Replacements in an antibody Fv modelled against human RBM26

The target, a sequence from human RNA-binding protein 26 (RBM26): TKLELRKVPPELNNISKLNEHFSRFGTLVNLQVAYNGDPEGALIQFATYEEAKKAISSTEAVLNNRFIKVYWHRE

The starting Fv: VH: QVQLQESGAGLVKPSETLSLTCGVAGGSFSGYYWSWIRQPPGKGLEWIGEIYHSGSTNYNPSLKSRVTISVDTSKSQFSLKLSSVTAADTAVYYCARLGYSYFGSWGYFDYWGQGTLVTVSS VL: DIQMTQSPSILSASVGDRVTITCRASQSISSWLAWYQQKPGKAPTLVIYDASSLESGVPSRFSGTESGTEFTLTISSLQPDDFATYYCQQYDSYPLTFGQGTKLEIK

Co-folded model of the target and the binder:
């Protein structure tokens, strides 16, 4: 249910911007910027697996920047 | 098989607007990024910008103030307008499709149009 | 902007030679690099993507490798069809940028 972002430009790596993009795929239950000490990293958690799957499978660029990388989160 | 074809005027006067259209056939238009790239005669390649089928754009900052890329999904076409042209804008203009990259990133150009020369001359 | 510097600018070689062309990025770009072949009067065509993956239909004599910020295109046994100009292109960040090109000529 958790997705990890990398290479998010610091000026776009904020709660408001990430929520705007990702909430269209489902209900966000957790959203962390500068995840794990990485100013370009973020964590996005959806309420369900299917919502997270929809988000990671989207071909639309995150925050209109197709170089932002989206991964399934590993503990 | 995807085919791309540039069309538009090959001669543009200084200070006017360069306008080109790329038609896409033989494949899906939706779900892809589409780009314009130019090459001055005898020189290298310069990325101008890109558009997603939904209309979202990204432009080369060196040209951003003069560039508009637009899309007509119903016609499987996208276009380039470059305003206030000078002789430095003389080039072969290519349209191209961005290919799929690892982790769903788009990055390289897997299909190119044949290119069209646009000359800026008084 | 990430600058891509190719070397050499012109490479003279004979059929059968092993040739290498290098491309150096001004900063880390991971593996996000492509190589294109362009013949006079034609559009570029994709040869290598993701630094080392061979595009479908491209002969196996072409290969790509990377080490740090240096990327190499190798043709193991040069054929007449391989004489062209080669460009690298990074796609790690905006704007997308190309190397200045390497012209591979008949010696």
């Amino acid at each position: 249910t958790k997705l990890e972002l990398r290479k998010v430009p610091p000026e776009l790596n904020n709660i408001s911007k990430l929520n705007e993009h990702f909430s269209r795929f489902g209900t966000l239950v957790n959203l962390q910027v500068a995840y794990n000490g990485d100013p370009e990293g973020a964590l996005i958690q959806f309420a369900t697996y299917e919502e997270a799957k929809k988000a990671i499978s989207s071909t639309e660029a995150v925050l209109n920047n197709r170089f932002i990388k989206v991964y399934w989160h590993r503990e | 098989q995807v085919q791309l074809q540039e069309s538009g005027a090959g001669l543009v006067k200084p200070s006017e607007t360069l306008s080109l259209t790329c038609g896409v056939a033989g494949g899906s238009f939706s779900g892809y990024y589409w780009s314009w790239i130019r090459q001055p005669p005898g020189k290298g390649l310069e990325w101008i910008g890109e558009i997603y089928h939904s209309g979202s754009t990204n432009y080369n900052p060196s040209l951003k103030s003069r560039v508009t890329i637009s899309v007509d999904t119903s016609k499987s076409q996208f276009s380039l307008k470059l305003s206030s042209v000078t002789a430095a804008d003389t080039a072969v203009y290519y349209c191209a499709r961005l290919g799929y990259s690892y982790f769903g990133s788009w990055g390289y150009f897997d299909y190119w149009g044949q290119g069209t020369l646009v000359t800026v001359s008084s | 902007d990430i600058q891509m510097t190719q070397s050499p600018s012109i490479l003279s070689a004979s059929v059968g030679d092993r040739v290498t062309i290098t491309c150096r990025a001004s900063q880390s770009i991971s593996s996000w690099l492509a190589w294109y072949q362009q013949k006079p009067g034609k559009a570029p065509t994709l040869v290598i993507y993701d630094a080392s993956s061979l595009e479908s239909g491209v002969p196996s004599r072409f290969s790509g490798t990377e080490s740090g910020t240096e990327f190499t295109l190798t043709i193991s046994s040069l054929q007449p069809d391989d004489f062209a100009t080669y460009y690298c292109q990074q796609y790690d960040s905006y704007p997308l940028t190309f190397g200045q090109g390497t012209k591979l000529e008949i010696k």

The site lay mostly on target loops, comprising Lys7, Glu40, Thr59, Ala61, Asn64, Asn65, Arg66 and Phe67, with Lys69 on a strand. Numbering is sequential along each chain rather than by an antibody scheme. Nothing here was measured; every structure and outcome is a prediction. The starting Fv, which had no reliable pose on the target, served initially as the current lead.

The first candidate, heavy-chain E50Y + light-chain Y94N, fared as poorly in silico as the start. It exchanged an acid for an aromatic ring in CDR-H2 and a ring for a small amide in CDR-L3. Neither Fv could be placed with confidence, so there were no dependable contacts to compare, and the replacements were dropped.

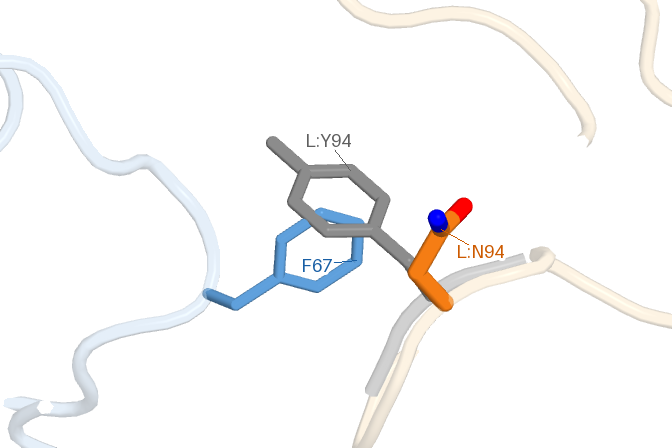
Light-chain Y94N near target Phe67, with the old binder laid onto the new pose, the old side chain gray, the new one orange and the target residue blue. Only one of the repeated predictions is pictured each time, with dashes for its possible hydrogen bonds; the text follows the consensus of the predictions, so the two can differ.

Heavy-chain Y33N + T57Q made no difference to the calculation. Removing a ring from CDR-H1 and lengthening a polar side chain in CDR-H2 left the pose unresolved, and the starting Fv remained the current lead.

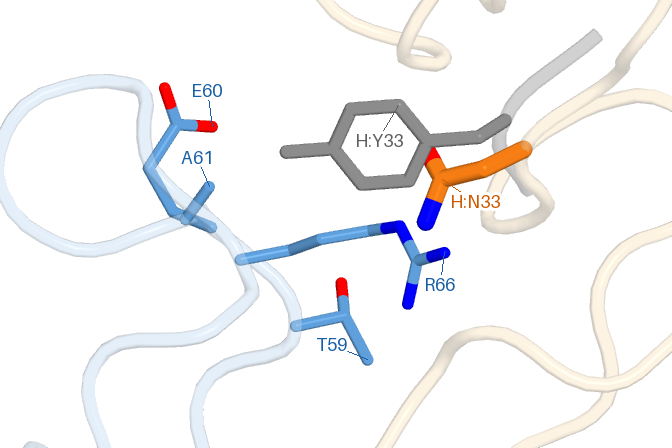
Heavy-chain Y33N with target Thr59, Glu60, Ala61 and Arg66.

Heavy-chain G104P + light-chain D50E was neither favored nor disfavored, and was set aside. Proline narrowed the backbone conformations open to CDR-H3, and glutamate extended a CDR-L2 acid by one methylene, but no convincing complex emerged.

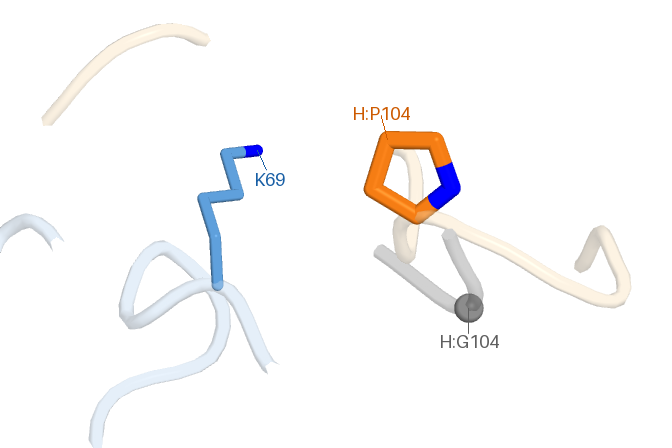
Heavy-chain G104P with target Lys69.

With heavy-chain H53R + G104P, the prediction stayed just as poor. Pairing the proline with a long, basic side chain in CDR-H2 did not settle the Fv on the target, and the current lead was unchanged.

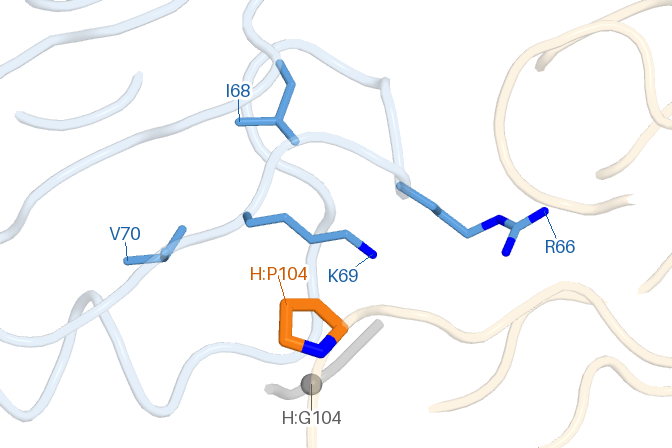
Heavy-chain G104P with target Arg66, Ile68, Lys69 and Val70.

Heavy-chain G104P + light-chain Q27R also came out level with the start, although it was carried forward as the current lead. The CDR-H3 proline and the new charge in CDR-L1 still gave no trustworthy pose, so their adoption was no evidence that either helped.

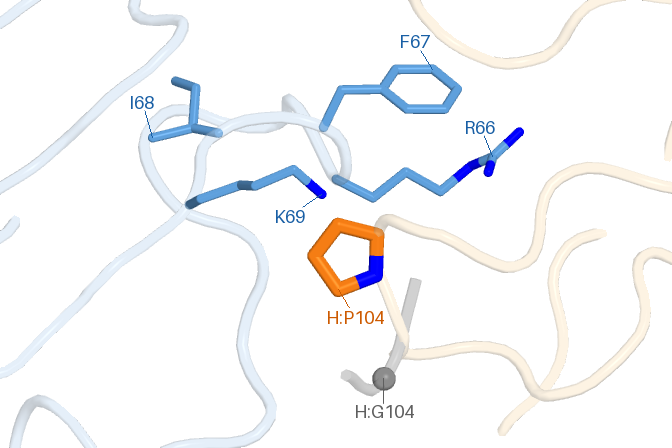
Heavy-chain G104P with target Arg66, Phe67, Ile68 and Lys69, the old binder laid onto the new pose.

Light-chain R27Q + S31D performed as poorly in silico as the current lead and was not kept. Restoring glutamine and adding aspartate made CDR-L1 more negative, but the placement of the Fv remained uncertain.

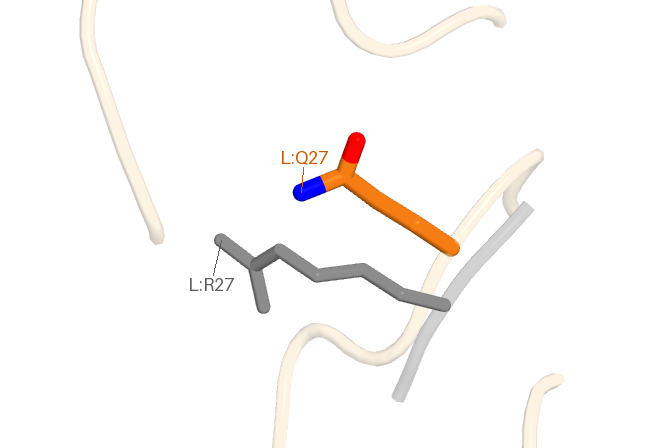
Light-chain R27Q, with no target residue close enough to draw.

The calculation was equally indifferent to heavy-chain Y108A + Y111I + light-chain R27Q. This candidate traded two CDR-H3 tyrosines for aliphatic residues and removed the CDR-L1 arginine. It found no definite pose either, and the current lead stood.

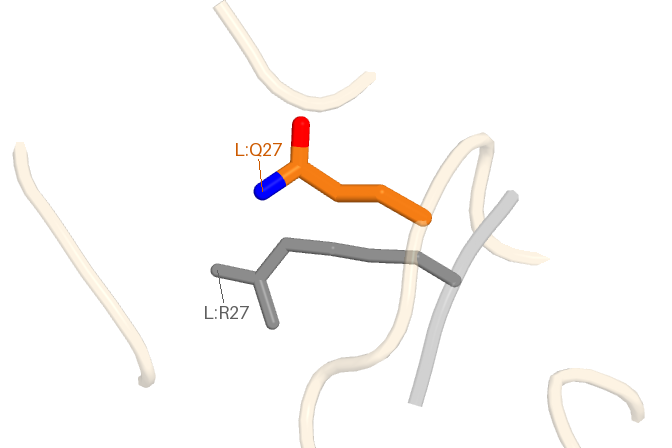
Light-chain R27Q, without any target residue in drawing range.

Heavy-chain S54R + light-chain R27Q slightly outperformed the current lead in silico and took its place. A short hydroxyl side chain in CDR-H2 had become a long, positively charged one. The light-chain reversion had brought no gain in other combinations, which made the heavy-chain arginine the likelier contributor, but it was not tested alone and the pose was too doubtful to assign it a partner. The current lead now differed from the start by heavy-chain S54R + G104P.

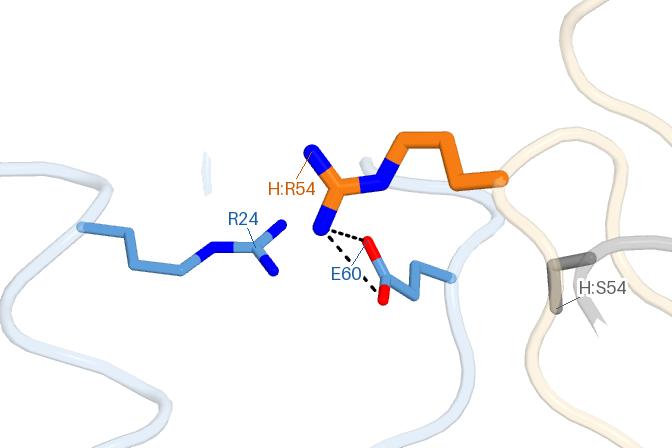
Heavy-chain S54R with target Arg24 and Glu60.

Heavy-chain R54S + L98E was disfavored by the calculation and discarded. It removed the new arginine and put an acid in place of a hydrophobic residue at the base of CDR-H3. A carboxylate can be costly if partly buried, but without reliable contacts the loss could not be pinned on either replacement.

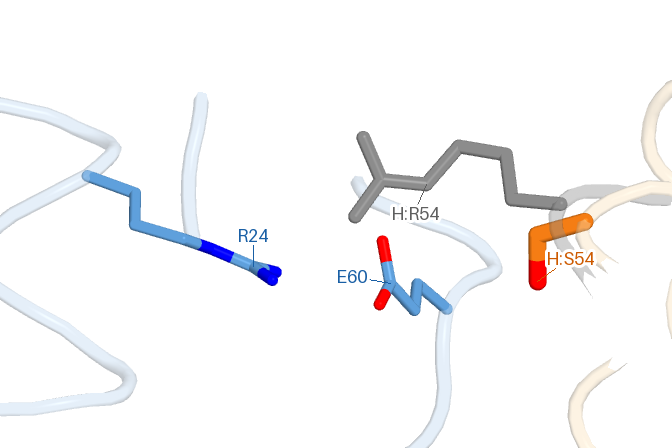
Heavy-chain R54S with target Arg24 and Glu60.

Heavy-chain R54S + F103I underperformed slightly in silico, leaving the current lead in place. Here the reversion accompanied a change from an aromatic to a branched side chain in CDR-H3, again with no settled pose. Both candidates that gave up heavy-chain Arg54 had lost ground, which was consistent with a modest benefit from that residue.

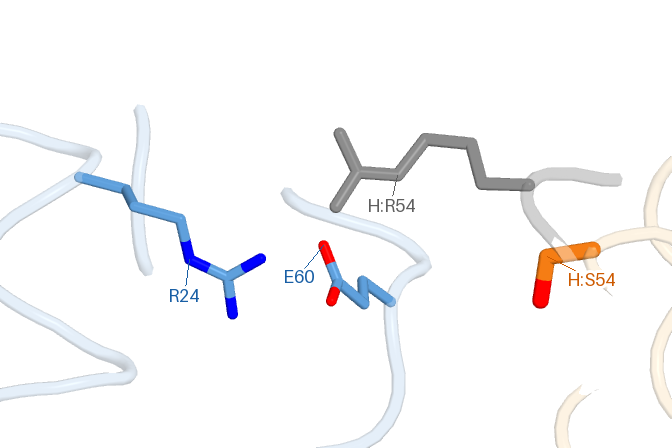
Heavy-chain R54S, shown alongside target Arg24 and Glu60.

Heavy-chain L98G + light-chain S93R was predicted to stabilize the complex by a large margin and became the current lead. Where there had been no dependable contacts, an interface could now be read. The backbone of heavy-chain Gly98 hydrogen-bonded to target Arg66, and light-chain Arg93 in CDR-L3 formed a salt bridge with target Glu40. Arginine supplied the reach and positive charge that serine lacked, while removing the leucine may have made room for target Arg66 or let CDR-H3 rearrange around it. Because the replacements arrived together, neither could take the credit alone.

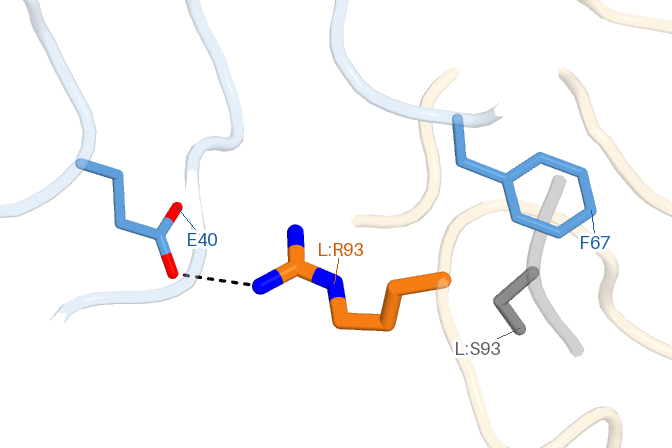
Light-chain S93R with target Glu40 and Phe67.

Heavy-chain Y100F + W106T left the prediction about where it was and was not adopted. Heavy-chain position 100 made no steady target contact with or without its hydroxyl. Heavy-chain Thr106 kept the backbone hydrogen bond that tryptophan had made to target Arg66, suggesting that the indole was dispensable. Elsewhere, heavy-chain Gly98 lost its bond to that arginine, while the backbone of heavy-chain Pro104 gained one and heavy-chain Ser105 hydrogen-bonded to target Lys69. These exchanges may have roughly cancelled.

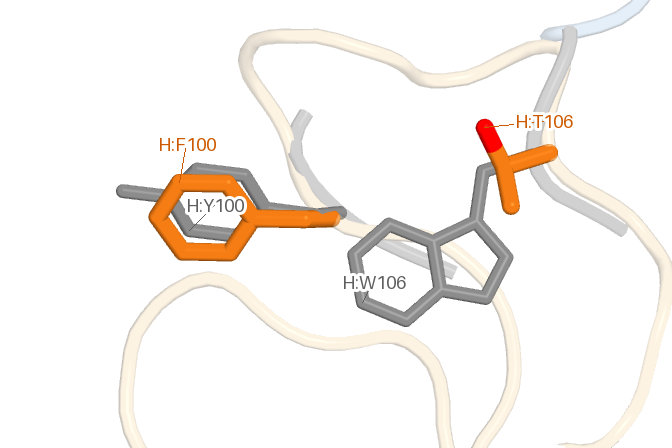
Heavy-chain W106T and Y100F, with no target residue near enough to draw.

Heavy-chain F103Y + W106T + Y108W roughly matched the current lead in silico and did not displace it. Heavy-chain positions 103 and 108 had no persistent contact before or after, and position 106 again held target Arg66 through its backbone. The bond from heavy-chain Gly98 to that arginine gave way to one from the heavy-chain Pro104 backbone. Heavy-chain Ser105 also bonded to the arginine's backbone, and heavy-chain Ser101 settled against target Thr59. The loop appeared to have several comparable ways of engaging this surface.

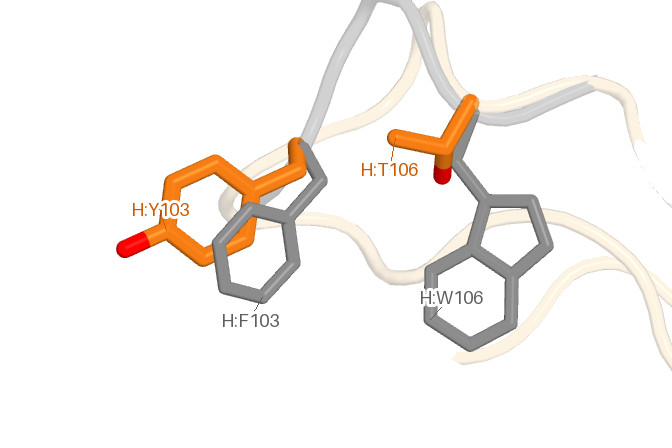
Heavy-chain W106T and F103Y, with no target residue in drawing range.

Heavy-chain S101F + P104G was about neutral in the calculation and was not retained. Heavy-chain Ser101 had only grazed target Thr59, whereas the larger phenylalanine lay against target Thr59, Glu60 and Ala61. Heavy-chain Pro104 had brushed target Arg66, Phe67 and Lys69, and glycine made no lasting contact. Heavy-chain Tyr52 gained a hydrogen bond to the backbone of target Thr59, and heavy-chain Ser105 rested against target Arg66 and bonded to its backbone. In return, heavy-chain Gly98 lost its bond to that arginine and heavy-chain Tyr102 came away from target Thr59, so the new packing may simply have substituted for the old.

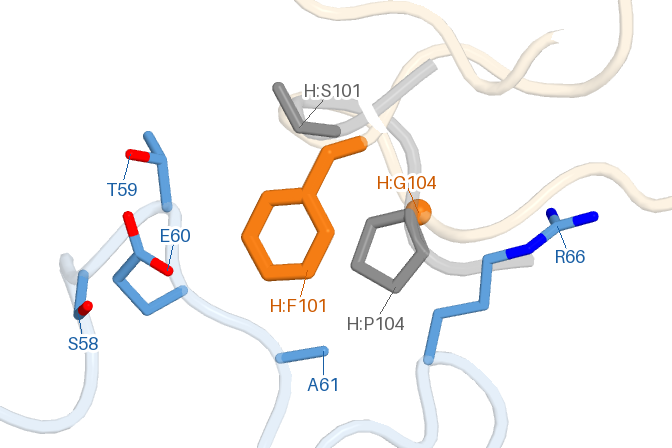
Heavy-chain S101F and P104G with target Ser58, Thr59, Glu60, Ala61 and Arg66.

The best design overall carried heavy-chain S54R + L98G + G104P + light-chain S93R. It far outperformed the start in silico, although its predicted interface was still weak.

Its sequence: VH: QVQLQESGAGLVKPSETLSLTCGVAGGSFSGYYWSWIRQPPGKGLEWIGEIYHRGSTNYNPSLKSRVTISVDTSKSQFSLKLSSVTAADTAVYYCARGGYSYFPSWGYFDYWGQGTLVTVSS VL: DIQMTQSPSILSASVGDRVTITCRASQSISSWLAWYQQKPGKAPTLVIYDASSLESGVPSRFSGTESGTEFTLTISSLQPDDFATYYCQQYDRYPLTFGQGTKLEIK

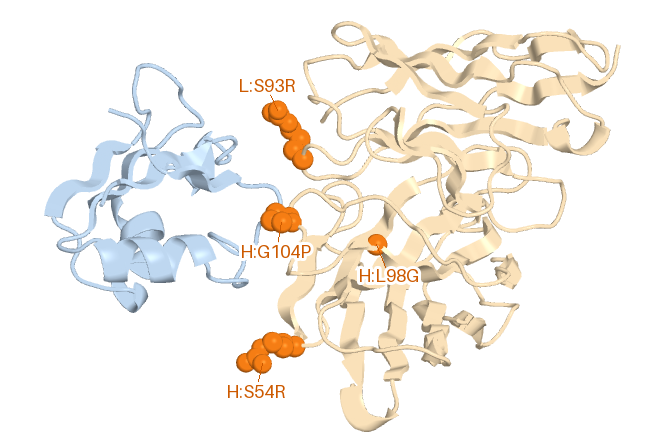
The whole final complex, with the target pale blue, the binder pale orange and the side chains that differ from the start as orange spheres.

The predictions favored a binder that surrounded target Arg66, with an aromatic ring against it from heavy-chain Tyr33, a countercharge from heavy-chain Glu50, and backbone hydrogen bonds from heavy-chain Gly98 and Trp106. Target Asn64 was met by small polar residues, through hydrogen bonds from heavy-chain Ser56, the Thr57 backbone and Asn58, while the ring of heavy-chain Tyr102 covered target Thr59. CDR-L3 supplied complementary charges, light-chain Asp92 for target Lys7 and light-chain Arg93 for target Glu40. It also offered aromatic and aliphatic surface, with light-chain Tyr94 against target Asn65 and Phe67, and light-chain Leu96 against the same phenylalanine.

The clearest computed preference was for glycine at heavy-chain 98 together with arginine at light-chain 93, with weaker support for arginine at heavy-chain 54. The calculation argued against giving up that heavy-chain arginine, especially alongside an acid at heavy-chain 98. It offered little reward for reshuffling aromatic residues through the middle of CDR-H3, where contacts moved around without improving the predicted complex.